# Designing a minibinder against archaeal ribosomal protein uL30

A histidine, set in a loop beside a proline and with arginines nearby, marks the site considered here on the target, the archaeal large ribosomal subunit protein uL30. The binder is a helical protein of 78 residues. All structures and outcomes described here are model predictions, and none comes from an experiment.

Target sequence: MPTVAVVRVRGHSRINHKVVETMEMLRLFRPNHCVLLPVNDCNKGMLQMVKDFVTWGEVSHETIARLLFHRGEVVGGDRLTDAFVKENSTYTSILSLAKAVEKGEAKLSDVKGLKPVLRMHPPRTGYKGAKLQFANGGALGYRGAAMETLVDKMLPKSQEAK

Starting binder: MKLLEEFDNPDEIIDEAYDFIYKVVDEEMLDEGGFEYFLNEHQEKYGVRFTDEEIQEFREFWDMQRADALIYLAWKNR

Modelled complex:
């Protein structure tokens, strides 16, 4: 079962009650929040309800690992670490968790104390067309593999080799 | 104070800056004092001097988050 990253693009301006409720069920309470969501029939329905406010697409375990490494947050406000994953789940590292999440075998909630929502940096160069669907040249809705590019723009420019 | 690129851990400083901005907004410090508190506290904590461009990027993010928080609070409190 593939996993998608879902990023909330639009805030509460001109939002109806059903969309707010669905966003809350997805835990997408603020713009630039991100969740990792397995694609099943229920989640497809929720994504359609909120499609004018979010964007989503498939992400690799490498990207999921970067998301967790940079933006993973534990209860109490500390940054997620490999040690925390090892001590609070069956996984030995952020990378092993990310591989399992990619396959739909794990959720972030499988790590005790890990917040399931990733609070992202704003994308570099901003959202292009924040009120238009991706298919029409905008930022909203399903973007498939192009999600990797958006997520990269919402993470720091990493210098892995220092 | 040093420029961000002079640090061994610039990604951490940036990550913590955005976390702090989210925290300031979550605590409903939604006036200009909230942004000034973030900026002063963060620059002092790390000994970093953000460039005008970096400060503008943080301000744009803070402005967007605070504006949406205010809309949500008005909506919720009707």
């Amino acid at each position: 079962m593939p996993t998608v990253a879902v990023v909330r693009v639009r805030g509460h301006s001109r939002i109806n009650h059903k969309v707010v409720e669905t966003m809350e069920m997805l835990r997408l309470f603020r713009p630039n929040h991100c969740v990792l969501l397995p694609v099943n029939d229920c989640n497809k329905g929720m994504l359609q309800m909120v499609k004018d406010f979010v964007t989503w697409g498939e992400v690799s375990h490498e990207t999921i690992a970067r998301l967790l490494f940079h933006r993973g947050e534990v209860v109490g406000g500390d940054r997620l670490t490999d040690a925390f994953v090892k001590e609070n789940s069956t996984y030995t590292s952020i990378l092993s968790l990310a591989k399992a999440v990619e396959k739909g075998e794990a959720k972030l909630s499988d790590v005790k104390g890990l917040k399931p929502v990733l609070r992202m940096h704003p994308p570099r160069t901003g959202y292009k067309g924040a009120k238009l669907q991706f298919a029409n040249g905008g930022a909203l809705g399903y973007r498939g593999a192009a999600m990797e590019t958006l997520v990269d723009k919402m993470l720091p420019k990493s210098q892995e080799a220092k | 104070m040093k420029l961000l690129e002079e640090f061994d851990n610039p990604d951490e400083i940036i990550d913590e800056a955005y976390d702090f901005i989210y925290k300031v907004v979550d605590e409903e410090m939604l006036d200009e004092g909230g942004f000034e508190y973030f900026l002063n506290e963060h620059q002092e904590k790390y000994g970093v001097r953000f460039t005008d461009e970096e400060i503008q990027e943080f301000r744009e993010f803070w402005d967007m988050q605070r504006a949406d928080a205010l809309i949500y609070l008005a909506w919720k409190n009707r």

Each round makes one or two swaps in the baseline, which is the best binder so far.

## The rim and helix 3

Binder Asp11 rests against target Pro156, and binder Gln65 hydrogen-bonds to the backbone of target Pro31, so what follows from Asp11Ala with Gln65Tyr? Predicted binding is reduced, and the starting design stays. The model cannot place this variant reliably, and the round does not separate the two swaps.

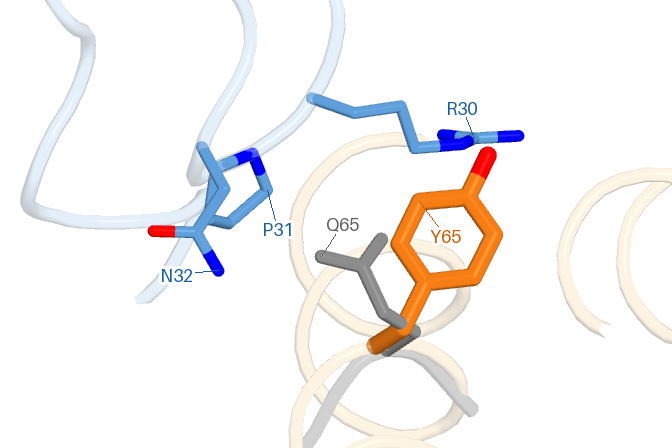
Gln65Tyr overlaid on the baseline pose, with the old side chain gray, the new one orange, and target Arg30, Pro31 and Asn32 blue. Only one of the repeated predictions is pictured each time, with dashes for its possible hydrogen bonds; the text counts only contacts that most of the models share.

Do Glu5Ser, in a loop with no lasting target contact, and Trp75Tyr, against target Val20, make binding tighter or looser? Tighter, the model predicts, and both enter the baseline. Tyr75 still meets Val20 and adds a hydrogen bond to target His17. Its hydroxyl may suit this partly polar spot, though Ser5 could also contribute.

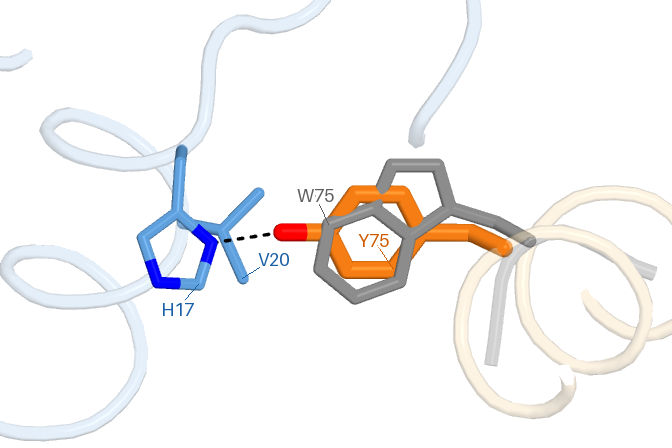
Trp75Tyr beside target His17 and Val20.

Does Gln65Tyr alone, replacing the glutamine bonded to target Pro31, enhance binding? Yes, predicted binding improves, and the swap is kept. Tyr65 lies against target Arg30 and Pro31, hydrogen-bonds to target His33, and bonds to Arg30 through its own backbone. Binder Asp68 also gains a salt bridge to Arg30. The ring probably covers this surface more fully than glutamine, which casts suspicion on Asp11Ala in the first round.

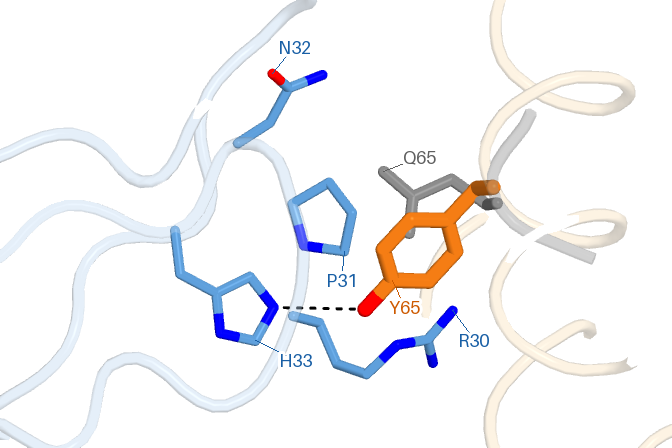
Gln65Tyr with target Arg30, Pro31, Asn32 and His33.

How does Ile71Ala, trimming a side chain that touches target His12 and Ser13, alter recognition? Predicted recognition is about the same, so the baseline keeps isoleucine. Ala71 still reaches His12, although binder Asp68 stops packing against that histidine. The extra bulk seems to add little.

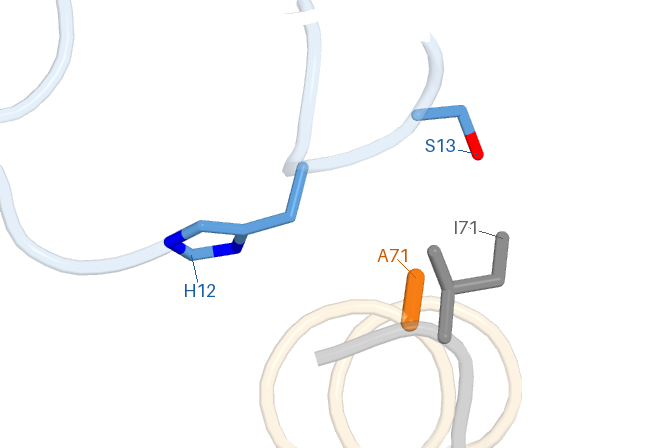
Ile71Ala beside target His12 and Ser13.

## Helix 1 and its neighbours

What is the consequence of Asp15Gln, where the aspartate hydrogen-bonds to target His70 and His121, pairs with target Arg71 and touches target Pro156? Computed binding falls sharply, and the swap is dropped. No dependable pose emerges. Glutamine can still form hydrogen bonds, but it is longer and neutral, so this basic pocket probably needs a compact negative charge.

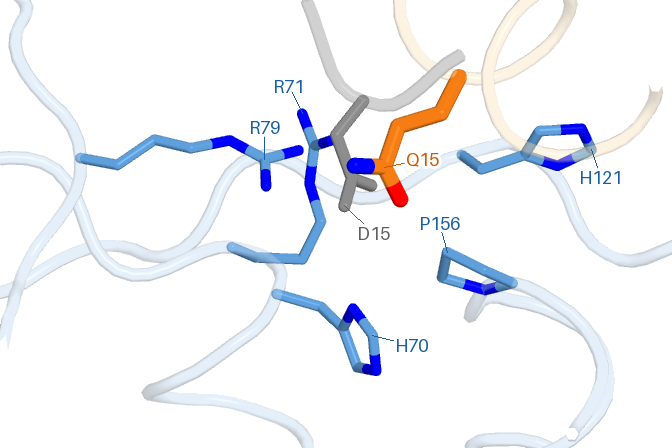
Asp15Gln among target His70, Arg71, Arg79, His121 and Pro156.

Binder Tyr22 lies along target Arg119 and Met120, bonding to the latter's backbone, while binder Phe61 covers target Pro122. Do Tyr22Ile and Phe61Met tighten or loosen the hold? The predicted hold is far looser, and both rings stay. The variant has no convincing placement. Losing flat aromatic surfaces and a hydroxyl could explain this, but neither swap is isolated.

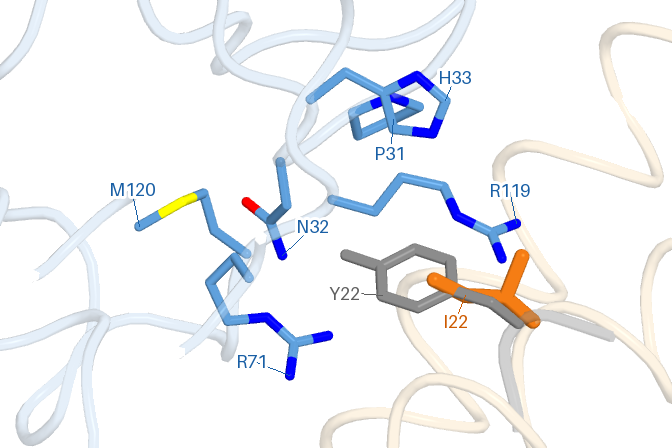
Tyr22Ile overlaid on the baseline pose, near target His33, Arg119 and Met120.

Does binding benefit from Tyr18Thr, where the ring leans on target His121 and Pro122, together with Tyr22Trp, at target Arg119 and Met120? No, modelled binding is greatly reduced, and the pair is discarded. The pose is uncertain. Threonine may be too short to replace one ring, or tryptophan a poor fit in place of the other.

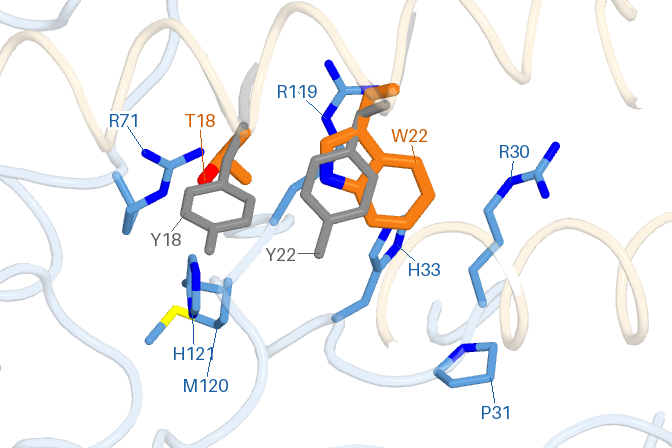
Tyr22Trp and Tyr18Thr near target His33, Arg119, Met120 and His121.

How does recognition respond to Val25Ala and Glu60Asp, at two positions without a persistent target contact? It improves in the prediction, and both swaps are carried forward. Neither new residue engages the target either. Elsewhere, binder Asp15 gains a salt bridge to target Arg79, and binder Tyr65 a hydrogen bond to the backbone of target Pro31. The helices may settle differently, but the contacts give no direct explanation.

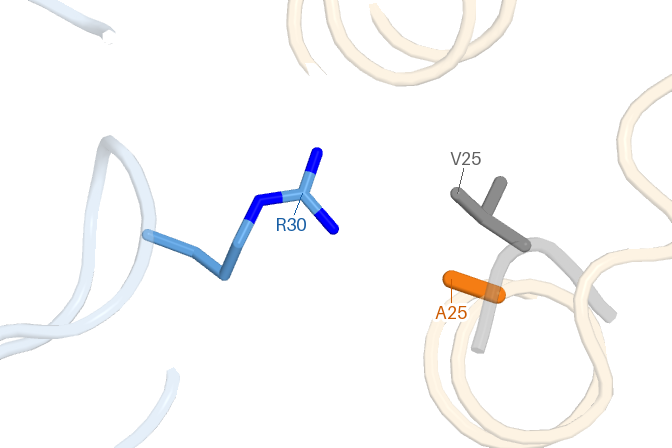
Val25Ala with target Arg30.

What comes of Asp15Gly, amid target His70, Arg71, Arg79 and His121, combined with Glu16Asp, which shortens an acid paired with Arg79? Predicted binding is much reduced, leaving the baseline as it is. Asp16 keeps the salt bridge, whereas Gly15 only grazes Arg71, Arg79 and His121. Losing Asp15 is the likelier cause, in line with Asp15Gln, and glycine also tends to destabilise helices.

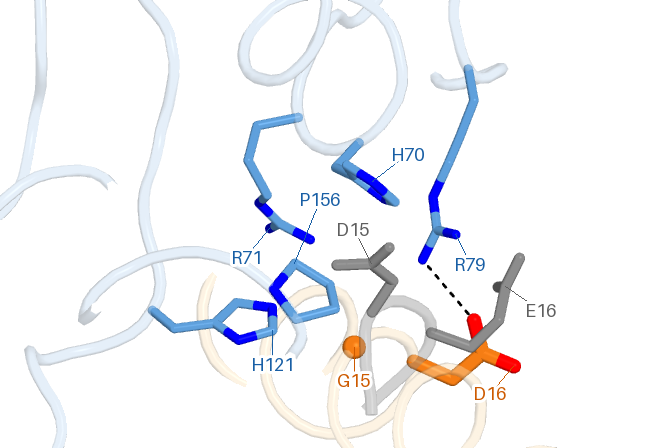
Asp15Gly and Glu16Asp facing target His70, Arg71, Arg79 and His121.

Is the grip tighter or looser with Asp19Gln, at a salt bridge to target Arg71, and Phe61Leu, over target Pro122? Much looser, according to the model, so neither is adopted. No trustworthy pose shows whether the missing charge or the missing ring matters more.

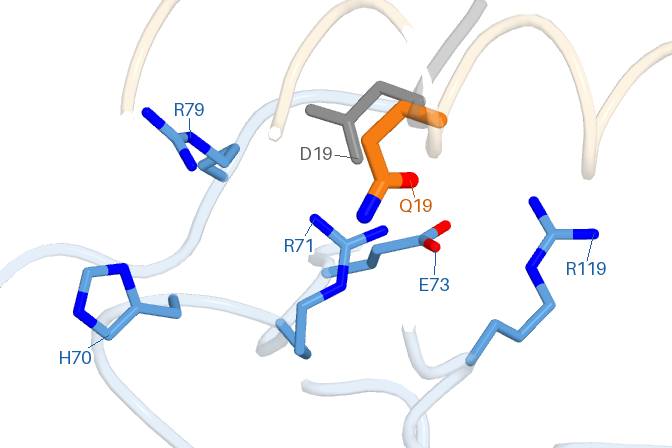
Asp19Gln overlaid on the baseline pose, near target Arg71, Glu73 and Arg79.

## The binder's amino end

Does Met1Arg, at a chain end that makes no regular contact with the target, enhance binding? No, predicted binding drops steeply, and methionine stays. Arg1 finds no stable partner either. Binder Asp11 shifts from target Pro156 to Lys157, and binder Asp15 loses its hydrogen bond to target His70, although binder Lys76 gains a salt bridge to target Glu24. Added positive charge may be unwelcome near so basic a site, but the contacts hardly explain a loss this large.

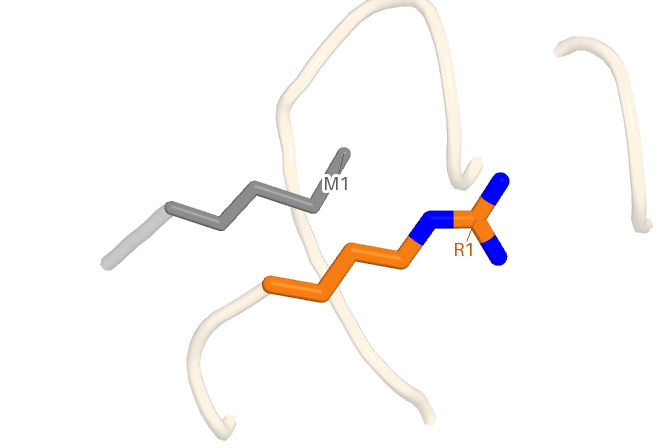
Met1Arg, with no target residue close enough to draw.

How does Asp11Ala alone affect recognition, given that the aspartate touches target Pro156 and hydrogen-bonds to target Ser158? Computed recognition worsens, and Asp11 remains. Alanine keeps the proline contact but loses the hydrogen bond. The salt bridge from binder Asp15 to target Arg79 also goes, as does the bond from binder Tyr65 to target Pro31. The aspartate may steady this edge, which would also fit the first round.

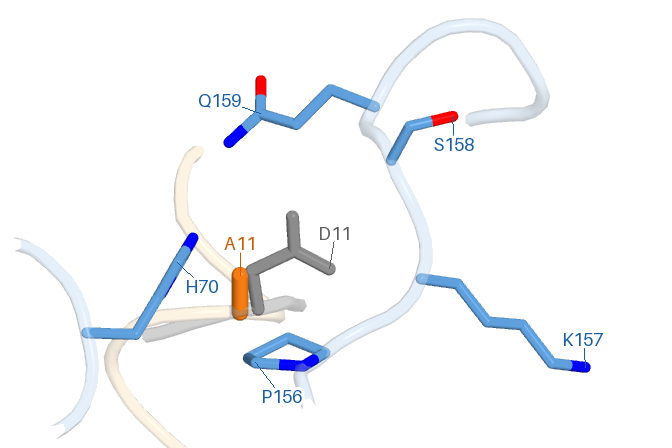
Asp11Ala beside target Pro156, Lys157, Ser158 and Gln159.

## Across both contact helices

Binder Asp68 sits against target Gly11 and Pro31, hydrogen-bonds to target His12 and pairs with target Arg30, while binder Tyr75 touches target Val20. What do Asp68Ile and Tyr75Phe do to binding? They greatly reduce it in the prediction and are set aside. The binder has no clear placement. Isoleucine cannot make the aspartate's polar contacts, a plausible cause, though the lost tyrosine hydroxyl may matter too.

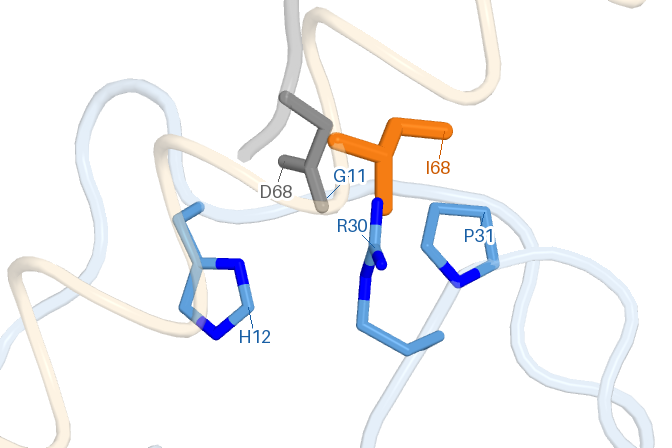
Asp68Ile overlaid on the baseline pose, with target Gly11, His12, Arg30 and Pro31.

Does the binder hold more tightly or more loosely with Tyr18Thr, at target His121 and Pro122, and Asp19Lys, at the salt bridge to target Arg71? Far more loosely, the model predicts, and the baseline stands. No reliable pose is found. Lysine would face an arginine of like charge, but Tyr18Thr has featured in a large loss before and could be enough itself.

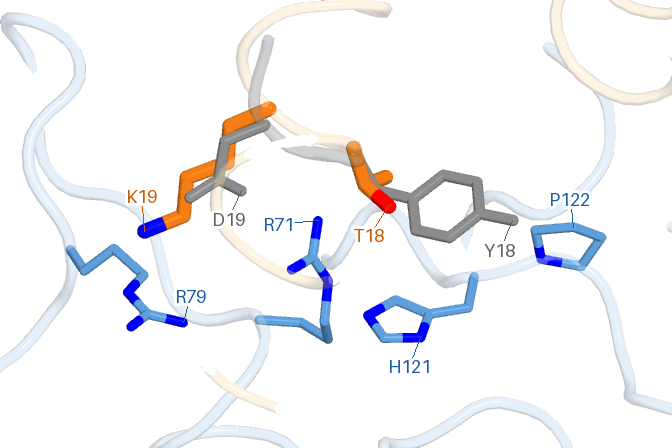
Tyr18Thr and Asp19Lys overlaid on the baseline pose, with target Arg71, Arg79, His121 and Pro122.

Does Ile14Ser, replacing a side chain that presses on target His121, enhance binding? No, expected binding is far weaker, and isoleucine is retained. The model cannot settle on a pose. Small, polar serine probably leaves the histidine poorly covered and may also weaken the binder's own helix.

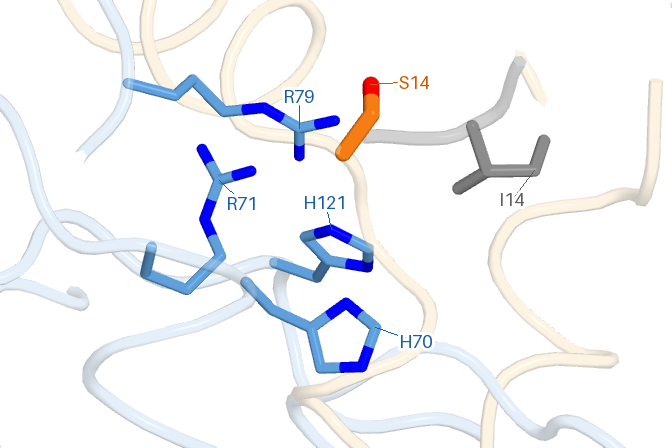
Ile14Ser overlaid on the baseline pose, near target His70, Arg71, Arg79 and His121.

How is recognition altered by Glu16Gln, at a salt bridge to target Arg79, and Tyr18Asn, against target His121 and Pro122? Modelled recognition worsens greatly, and both are rejected. The binding position is unresolved. The amides supply neither the charge nor the ring, and either loss could be responsible.

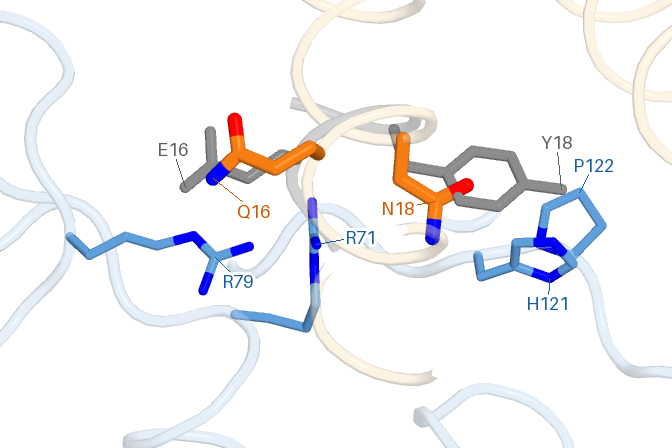
Tyr18Asn and Glu16Gln with target Arg71, Arg79, His121 and Pro122.

What results from Asp26Glu, at a salt bridge to target Arg119, with Tyr65Asn, where the tyrosine engages target Arg30, Pro31 and His33? Predicted binding is much weaker, so the baseline is unchanged. Glu26 preserves the bridge, but Asn65 merely brushes Arg30, and binder Asp15 loses its bond to target His70 and its contact with target Pro156. The missing ring is the likelier cause, given its earlier advantage over glutamine.

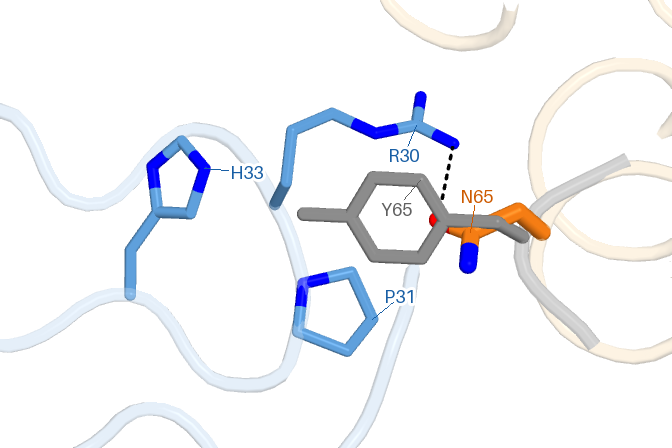
Tyr65Asn beside target Arg30, Pro31 and His33.

On the present baseline, where binder Ile71 still touches target His12 and Ser13, does Ile71Ala tighten or loosen binding? It tightens predicted binding and is kept. Ala71 retains the His12 contact, binder Tyr75 now meets target Ile15, and binder Arg78 hydrogen-bonds to that isoleucine's backbone, while binder Asp68 parts from target Gly11. A smaller side chain may let the end of the helix approach the target. Since the same swap is neutral on the earlier baseline, the benefit may depend on Val25Ala, Glu60Asp or both.

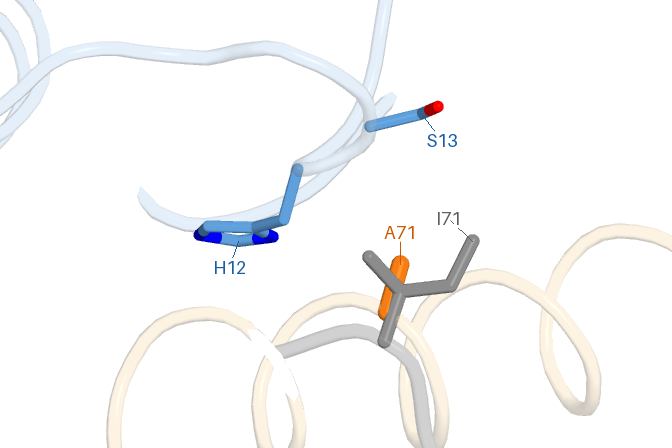
Ile71Ala with target His12 and Ser13.

## The whole interface

The best design carries Glu5Ser, Val25Ala, Glu60Asp, Gln65Tyr, Ile71Ala and Trp75Tyr. It is predicted to bind far better than the starting design, with a confidently modelled interface.

Final binder: MKLLSEFDNPDEIIDEAYDFIYKVADEEMLDEGGFEYFLNEHQEKYGVRFTDEEIQEFRDFWDMYRADALAYLAYKNR

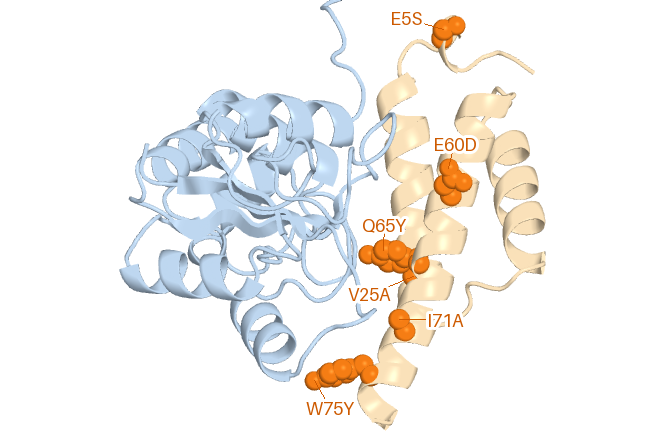
The final complex, with the target pale blue, the binder pale orange, and side chains that differ from the start as orange spheres.

What does this target want from a binder? On helix 1, the predictions favor acids facing the target's arginines and histidines, most clearly Asp15, with Asp11 at the edge and hydrophobic Ile14 against target His121. Binder Glu16, Asp19 and Asp26 add salt bridges, and binder Tyr18, Tyr22 and Phe61 lay rings along the target from Arg119 to Pro122, although these six are tested only in paired swaps.

On helix 3, the predictions favor tyrosine at 65, over target Arg30 and Pro31, and, in the final setting, a small residue at 71. Paired swaps also support aspartate at 68, by target His12 and Arg30, and tyrosine at 75, by target His17 and Val20. The predictions argue against removing the interface acids, replacing its rings or Ile14 with small polar side chains, and adding positive charge at the binder's amino end or, probably, opposite the target's arginines.